# A nanobody against a ribonuclease P protein

The site on this target, the ribonuclease P protein component of a Chlamydiota bacterium, mixes greasy side chains with lysine and arginine. A binder has to cover the nonpolar surface without burying charges that lack a partner. The structures and binding changes described here all come from computation, not measurement.

Target sequence: MSRLKTNGEYRHLRSHSQSHFGQWIIIDYARFSNEESRYGITVTKKFGKAHERNRFKRIVREAFRLAPLPEGIWMNIRPLKKPQSTLDIKSDLDGFHTQQRAKTSC

Starting nanobody (VHH): QVQLQESGGGLVQAGGSLRLSCAASGNIDSSYAMGWYRQAPGKEREFVAGIYRGRTDYADSVKGRFTISRDNAKNTVYLQMNSLKPEDTAVYYCAAFDLDEYTDYWGQGTQVTVSS

Predicted complex (target, then binder):
């Protein structure tokens, strides 16, 4: 799984996205069959100071490392509110993965 | 500050329909994600439906039966609930999430009771 890097990639995601509401994050996502899964993290300056924004990004990356993702999903993660720990984000990702697996098995 | 007031709850027979409304006071714009949550007695509050910039999300248990919509001119969010089941019985809460300031606001809730 790789990161979203270019404005074109973010635009491609936005053109096809749906939203998933977690308790602490909102996930904008789209299915692109036969493509490697990719992710981005969008956090604005109003979220907090640079170290707070970097901590959020680190927490999300750690949660992704712990949670298996299905192939062919592009996503962008935004904070819905300020999480306290990696467990908060992992819980939201687990819920998203369960929802996506249910769709795939149908 | 944002204040949210739910309405439209009540008693309905299984298979019936209700439409919940959430009127917001204050400054709601496109940076807000809006959602409906519910809590049955003795259970944790759970997500029902959400809307952000025209994109919607639903809990699996309500997909195909419930529809969230938003009227920006009236500063109001709706939850159309069709094909209601007894397990939909709960207090329904409206929530607003300010994604710019990363704060949330909640209404007082409206009771929905579905009889069999």
């Amino acid at each position: 799984m790789s990161r979203l890097k270019t404005n074109g990639e973010y635009r491609h995601l936005r053109s096809h996205s749906q939203s998933h509401f977690g308790q602490w994050i909102i996930i904008d996502y789209a299915r692109f069959s036969n493509e490697e899964s990719r992710y981005g993290i969008t956090v604005t300056k109003k979220f907090g100071k640079a170290h707070e924004r970097n901590r959020f990004k680190r927490i999300v990356r750690e949660a992704f490392r712990l949670a298996p993702l299905p192939e062919g999903i592009w996503m962008n993660i935004r904070p819905l509110k300020k999480p306290q720990s990696t467990l908060d984000i992992k819980s939201d990702l687990d819920g998203f993965h369960t929802q996506q697996r249910a769709k795939t098995s149908c | 500050q944002v204040q949210l007031q739910e309405s439209g709850g009540g008693l309905v027979q299984a298979g019936g329909s209700l439409r919940l409304s959430c009127a917001a006071s204050g400054n709601i714009d496109s940076s807000y994600a809006m959602g409906w949550y519910r809590q049955a007695p003795g259970k944790e509050r759970e997500f029902v439906a959400g809307i952000y910039r025209g994109r919607t999300d639903y809990a699996d248990s309500v997909k195909g039966r419930f529809t969230i919509s938003r009227d920006n001119a009236k500063n109001t969010v709706y939850l159309q609930m069709n094909s209601l089941k007894p397990e939909d019985t709960a207090v329904y809460y409206c929530a607003a999430f300010d994604l710019d300031e990363y704060t949330d606001y909640w209404g007082q809730g409206t009771q929905v009771t579905v009889s069999s």

Residues are numbered sequentially along each chain, not by an antibody scheme. In the starting model, the binder's CDR2 loop lies along target Ser17 to Phe21 and reaches Ile26, Asp28 and Arg78. Its CDR3 loop meets target Lys46, Phe47 and Pro79 to Lys81. This design is the first running best, and each trial modifies the running best of the moment.

## Around target Leu80 and Phe21

Trial 1 is Leu99Phe, at a CDR3 leucine that rests against target Leu80. The binder bearing it is predicted to stick to the target far worse than the running best. The model finds no reliable pose, so the new contacts are unknown, but a rigid ring may be too bulky here.

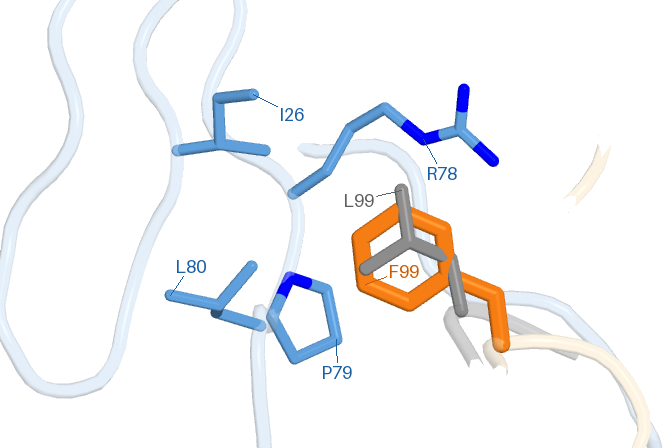
Leu99Phe overlaid on the earlier pose near target Ile26, Arg78, Pro79 and Leu80, with the old side chain gray, the new one orange and target residues blue. These views use one predicted model apiece and draw its polar contacts as dashes; a bond that most other predictions lack is treated as absent in the text.

Trial 2 is Gly50Ala, in CDR2, where the glycine only grazes target Phe21. This variant is predicted to engage the target far less strongly than the running best, and its placement is uncertain. Alanine adds just a methyl group, which suggests either very little room or a backbone shape that needs glycine.

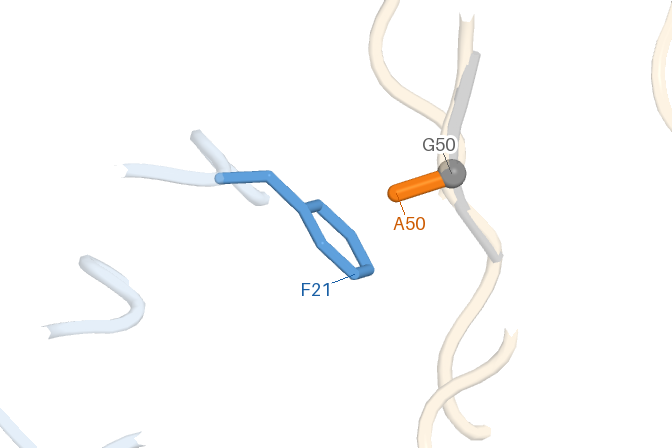
Gly50Ala overlaid on the earlier pose, beside target Phe21.

Trial 3, Phe97Met, replaces a CDR3 ring that leans on target Leu80. With this substitution, the target is expected to find the binder a looser partner. No dependable pose emerges. Methionine is also nonpolar, so the ring's flat, rigid shape may be what matters.

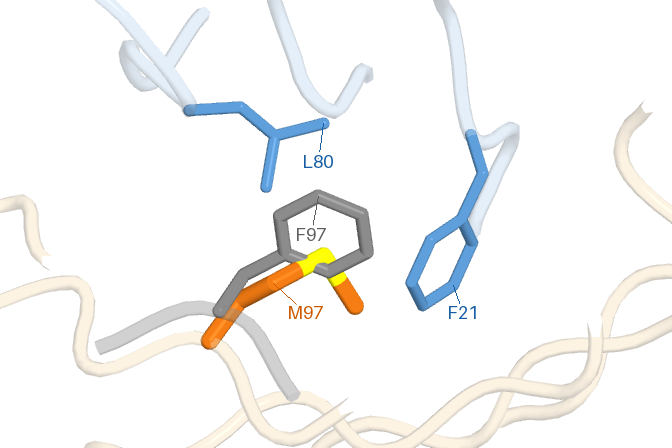
Phe97Met with target Phe21 and Leu80.

## The Lys46 edge and the Phe21 patch

Trial 4 is Met34Leu + Asp100Glu. Met34 in CDR1 brushes target Phe21, and Asp100 in CDR3 brushes target Thr44 and Lys46. The binder bearing both is predicted to stick better than the running best, and takes its place.

Leu34 remains peripheral, while the backbone of Glu100 hydrogen-bonds to target Thr44 and the neighboring Glu101 now packs against target Lys46. A better-seated CDR3 could explain the gain, although neither substitution is tested alone.

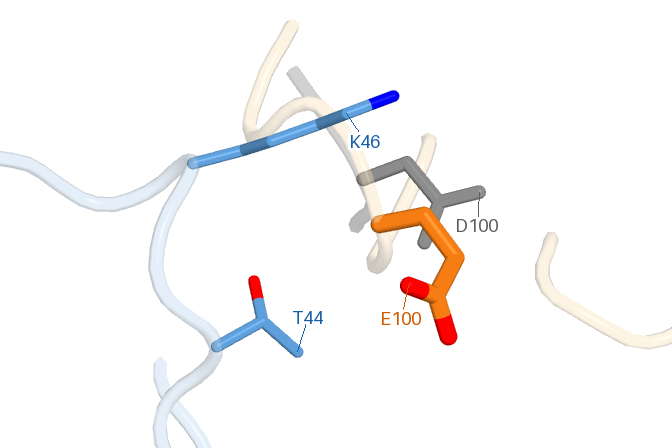
Asp100Glu with target Thr44 and Lys46.

Trial 5 is Ala33Asn + Leu99Trp. Ala33 in CDR1 sits against target Phe21, and Leu99 against target Leu80. The variant is computed to engage the target far less strongly than the running best, with no trustworthy pose. Tryptophan may repeat the crowding suspected for Phe99, but a polar amide beside the target's ring could also be costly.

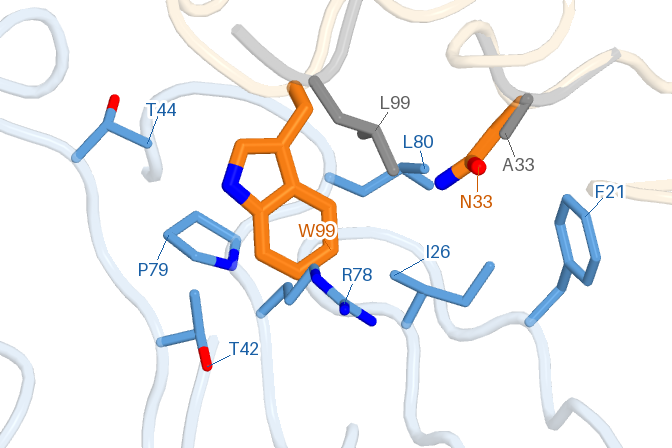
Ala33Asn + Leu99Trp overlaid on the earlier pose, with target residues including Phe21, Ile26, Arg78 and Leu80.

Trial 6, Glu101Leu, changes a CDR3 acid that both packs on target Lys46 and forms a salt bridge with it. The target is predicted to find this binder a much looser partner. Leucine still touches the lysine but cannot pair with its charge, so the acid is probably what is missed.

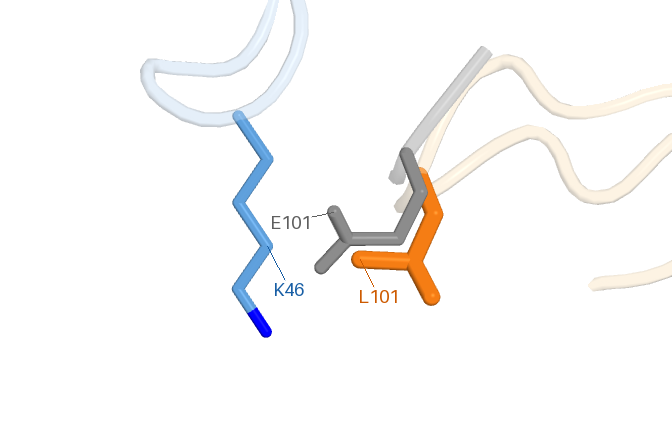
Glu101Leu beside target Lys46.

Trial 7 is Gly50Gln + Asp57Leu, both in CDR2. Gly50 lies just within reach of target Phe21, while Asp57 contacts target Ser19 and Phe21 and hydrogen-bonds to the Phe21 backbone. The binder bearing the pair is predicted to stick far worse than the running best, and the model cannot place it with confidence. Leucine has no side-chain group for hydrogen bonding, though filling position 50 might alone account for the loss.

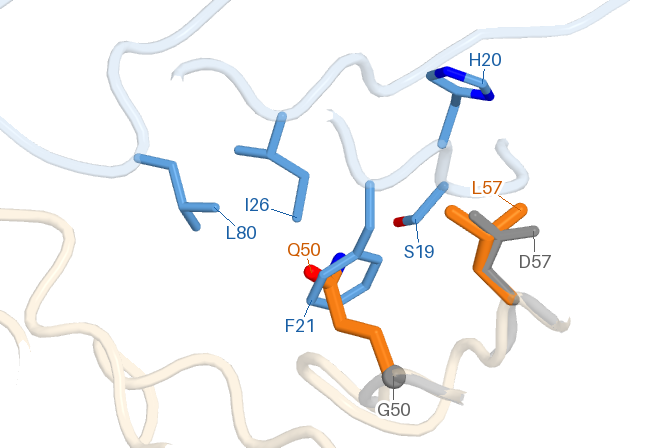
Gly50Gln + Asp57Leu overlaid on the earlier pose, with target residues including Ser19, His20 and Phe21.

Trial 8 is Tyr102Val. This CDR3 tyrosine hydrogen-bonds to the side chain and backbone of target Thr44 and packs on target Lys46, Phe47 and Pro79. The variant is predicted to engage the target more strongly than the running best, and is carried forward.

Valine gives up the hydrogen bonds and nestles against target Phe47, Pro79 and Lys81. Elsewhere, binder Tyr37 gains a hydrogen bond to the backbone of target Gly22, Leu99 reaches target Ile26 and Arg78, and Arg55 stops packing on target Ser17. The compact side chain apparently lets the binder settle differently, in a way that outweighs the lost bonds.

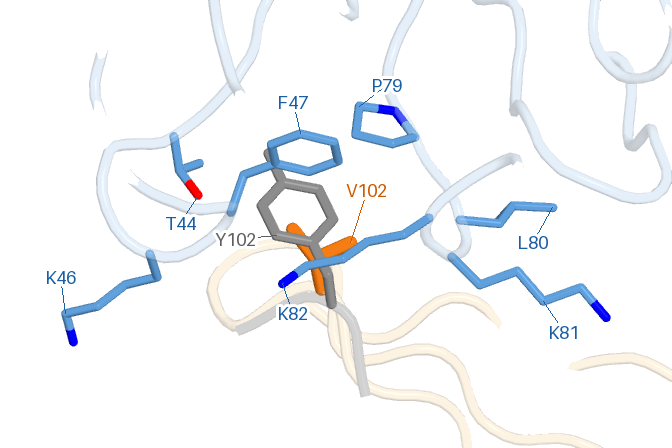
Tyr102Val with target residues including Thr44, Phe47, Pro79 and Lys81.

## The surface from Phe21 to Lys81

Trial 9, Gly50Tyr, puts a large ring where glycine skims target Phe21. The target is expected to find this binder a far looser partner than the running best. No credible pose results, consistent with the lack of room suggested by alanine.

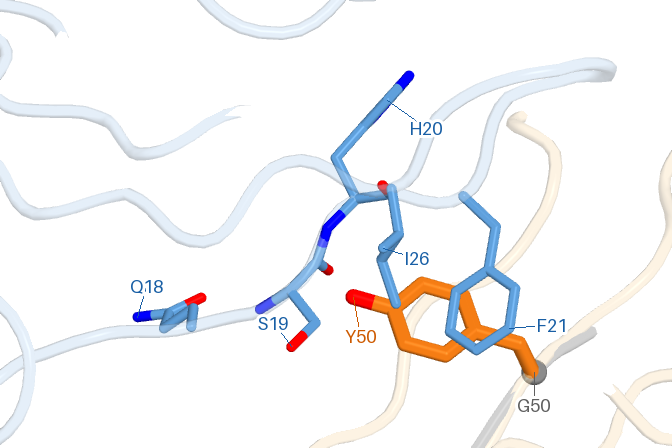
Gly50Tyr overlaid on the earlier pose, near target Gln18 to Phe21 and Ile26.

Trial 10 is Leu99Thr, at a leucine that now lies against target Ile26, Arg78 and Leu80. The binder bearing it is predicted to stick better than the running best, and succeeds it.

Thr99 makes only glancing contact with target Pro79 and Leu80. Binder Tyr52 gains packing on target Arg78, Phe97 on target Lys81, and Arg55 on target Ser17, while the Tyr37 hydrogen bond and the Glu101 salt bridge disappear. A smaller residue may free its neighbors to fit more closely, which would agree with the poor predictions for rings at position 99.

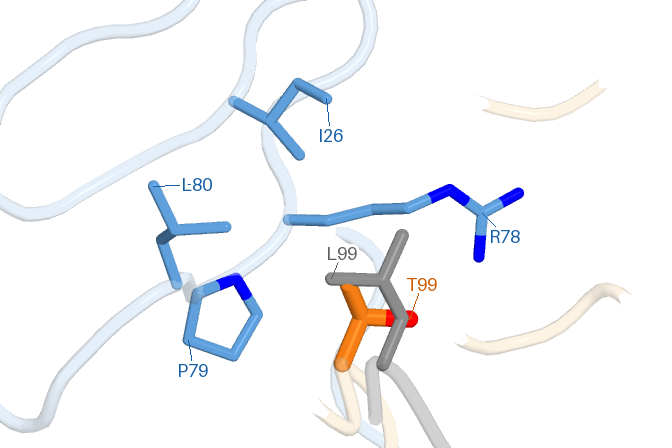
Leu99Thr with target Ile26, Arg78, Pro79 and Leu80.

Trial 11 is Tyr52Val. This CDR2 tyrosine spans target Phe21, Ile26 and Arg78 and hydrogen-bonds to the arginine. The variant is computed to engage the target far less strongly than the running best. Valine keeps only the Phe21 contact and seems too short to cover the rest.

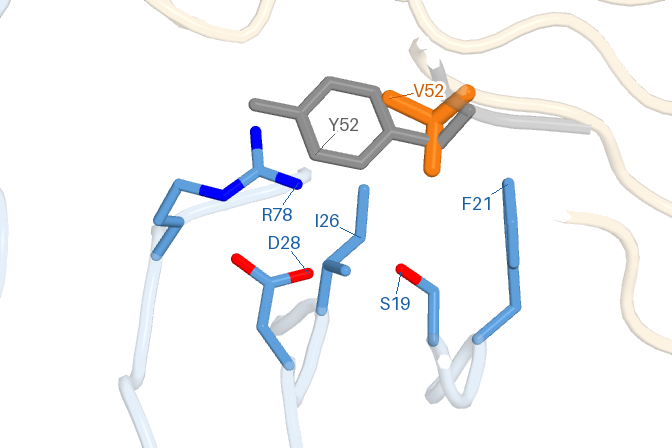
Tyr52Val with target residues including Phe21, Ile26 and Arg78.

Trial 12, Asp104Leu, alters a CDR3 acid that touches target Lys81 and formed a salt bridge with it in the starting model. The target is predicted to find this binder a much looser partner, and the pose is unresolved. Negative charge near the lysine may help even without a direct bridge, or the aspartate may support the loop's shape.

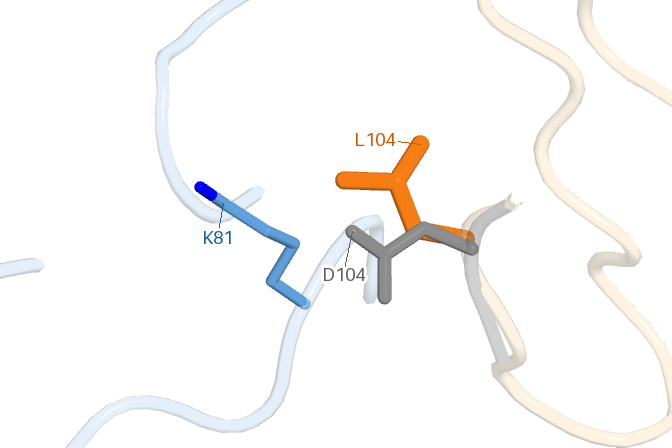
Asp104Leu overlaid on the earlier pose, beside target Lys81.

## CDR2 and the target's strands

Trial 13 is Tyr52Lys, again at the ring covering target Phe21, Ile26 and Arg78. The binder bearing it is predicted to stick far worse than the running best. It adopts a different pose, with Lys52 hydrogen-bonding to target Ser17 and Ser19, touching Gln18 and forming a salt bridge with Asp28. A positive charge is probably unwelcome beside target Arg78, and the new polar contacts do not appear to replace the ring's packing.

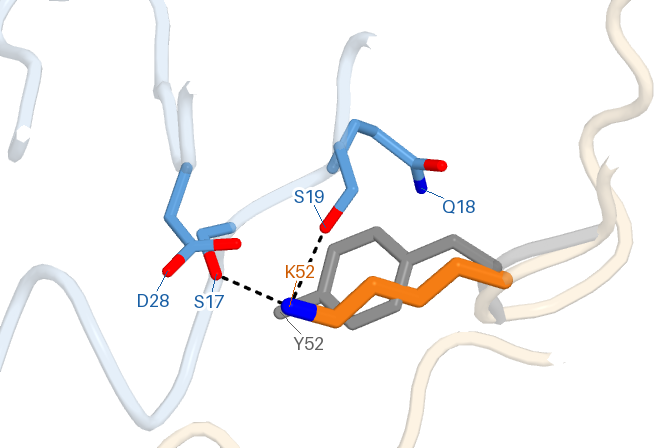
Tyr52Lys with the old binder overlaid on the new pose, near target Ser17, Gln18, Ser19 and Asp28.

Trial 14 is Arg55Lys + Asp57Tyr. Arg55 packs on target Ser17 and Gln18, hydrogen-bonds to Ser17 and forms a salt bridge with Asp28. Asp57 touches target Phe21 and bonds to its backbone. The variant is predicted to engage the target far less strongly than the running best, without a convincing pose. Lysine keeps the charge but lacks arginine's broad hydrogen-bonding head, and tyrosine is much larger than aspartate, so either could be responsible.

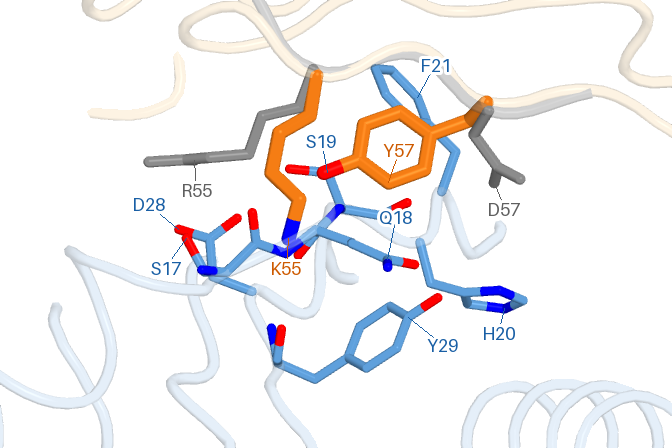
Arg55Lys + Asp57Tyr overlaid on the earlier pose, with target residues including Ser17, Phe21 and Asp28.

Trial 15 is Tyr52Phe + Phe97Thr. Tyr52 offers target Arg78 both its ring and a hydrogen bond, while Phe97 rests on target Leu80 and Lys81. The target is expected to find this binder a looser partner than the running best.

Phe52 still covers target Phe21, Ile26 and Arg78 but loses the hydrogen bond. Thr97 retains only target Leu80, and Thr99 picks up target Arg78. The cost could come from either substitution, but its being milder than for Tyr52Val or Tyr52Lys suggests that the ring does much of the work at position 52.

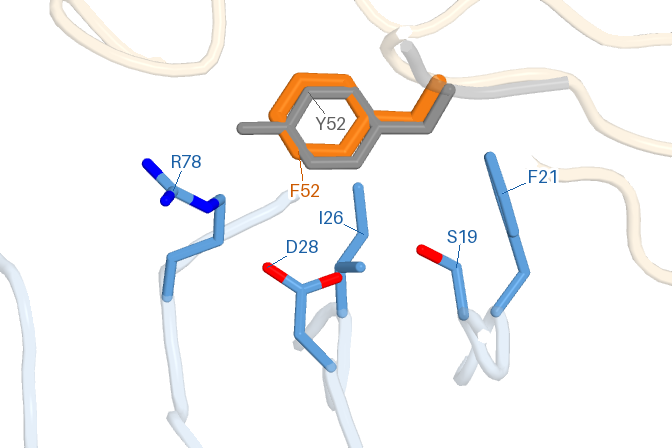
Tyr52Phe with target residues including Phe21, Ile26 and Arg78.

Trial 16 is Gly50Phe + Asp57Gln, changing the glycine beside target Phe21 and the aspartate bonded to that residue's backbone. The binder bearing them is predicted to stick far worse than the running best, and no pose is well supported. Glutamine can still hydrogen-bond, but any effect it has is hidden by the likely crowding at position 50.

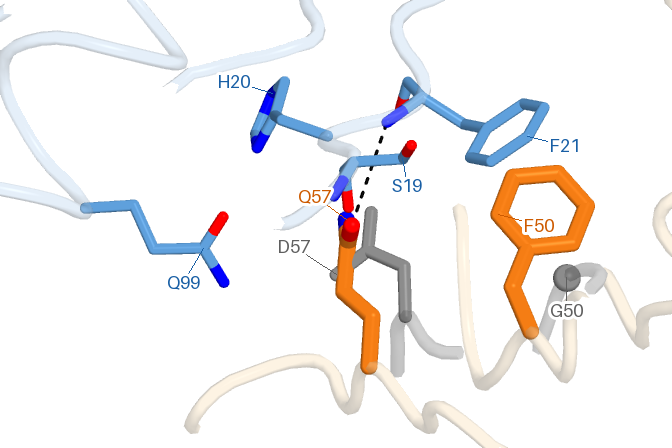
Gly50Phe + Asp57Gln with target Ser19, His20, Phe21 and Gln99.

Trial 17, Arg55Phe, replaces the arginine that links target Ser17, Gln18 and Asp28. This variant is computed to engage the target far less strongly than the running best. The ring merely rests on Ser17, so the missing salt bridge and hydrogen bond are the likely cause.

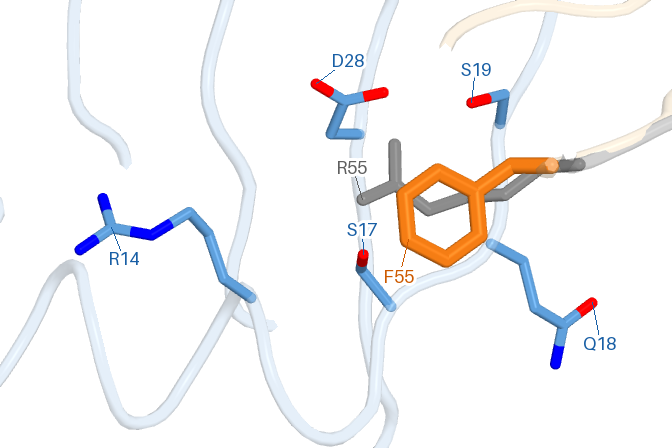
Arg55Phe with target residues including Ser17, Gln18 and Asp28.

Trial 18 is Tyr58Asn, at a CDR2 residue with only marginal contact to target Gln99. The target is predicted to find this binder an essentially unchanged partner, and the running best keeps Tyr58. Asparagine is just as remote, suggesting that this side chain contributes little.

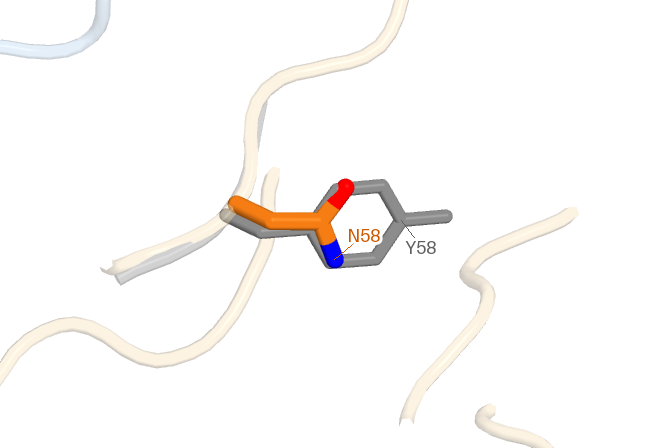
Tyr58Asn, with no target residue close enough to be drawn.

Trial 19 is Tyr52Met, at the tyrosine that packs on target Phe21, Ile26 and Arg78 and bonds to the last of these. The binder bearing it is predicted to stick far worse than the running best. Methionine touches only Arg78, so a flexible nonpolar chain seems a poor stand-in for the ring.

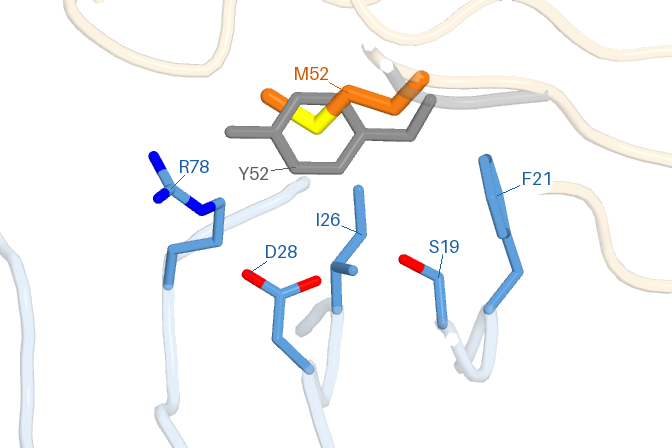
Tyr52Met with target residues including Phe21, Ile26 and Arg78.

## The resulting interface

The best design overall comes from trial 10 and carries Met34Leu + Asp100Glu + Leu99Thr + Tyr102Val. It is predicted to bind far better than the starting nanobody, with a confidently modelled interface.

Final sequence: QVQLQESGGGLVQAGGSLRLSCAASGNIDSSYALGWYRQAPGKEREFVAGIYRGRTDYADSVKGRFTISRDNAKNTVYLQMNSLKPEDTAVYYCAAFDTEEVTDYWGQGTQVTVSS

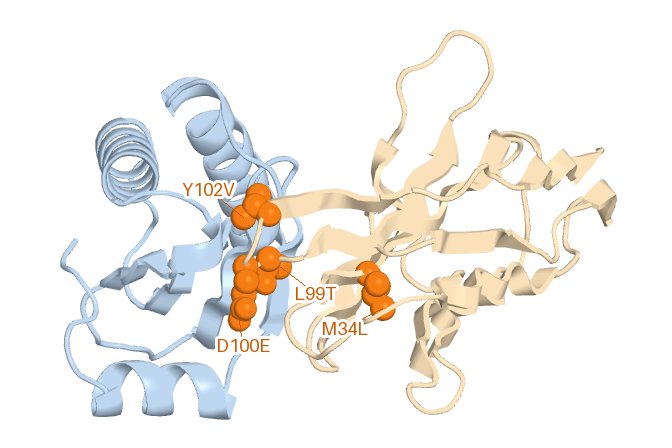
The final complex, with the target pale blue, the binder pale orange and side chains that differ from the start shown as orange spheres.

## What this target wants

In CDR2, the predictions favor Tyr52 spread across target Phe21, Ile26 and Arg78, and Arg55 paired with target Asp28 and Ser17. They favor glycine at position 50, where even alanine is costly. Ala33 and framework Phe47 also pack on target Phe21, and Asp57 bonds to its backbone. These are sensible to keep, although none is tested alone. Position 58 appears tolerant.

In CDR3, the predictions favor a ring at 97 against target Leu80 and Lys81, a small residue such as threonine at 99, and a compact nonpolar one such as valine at 102, which ends up against target Phe47, Pro79, Lys81 and Lys82. They also favor acids facing the lysines. In the final model, Glu100 forms the salt bridge with target Lys46 and a backbone hydrogen bond with target Phe47, while Glu101 lies against Lys46 and Asp104 against Lys81.

The predictions argue against adding bulk at binder positions 50 or 99, giving up the rings at 52 or 97, and exchanging the charges at 55, 101 or 104 for nonpolar side chains.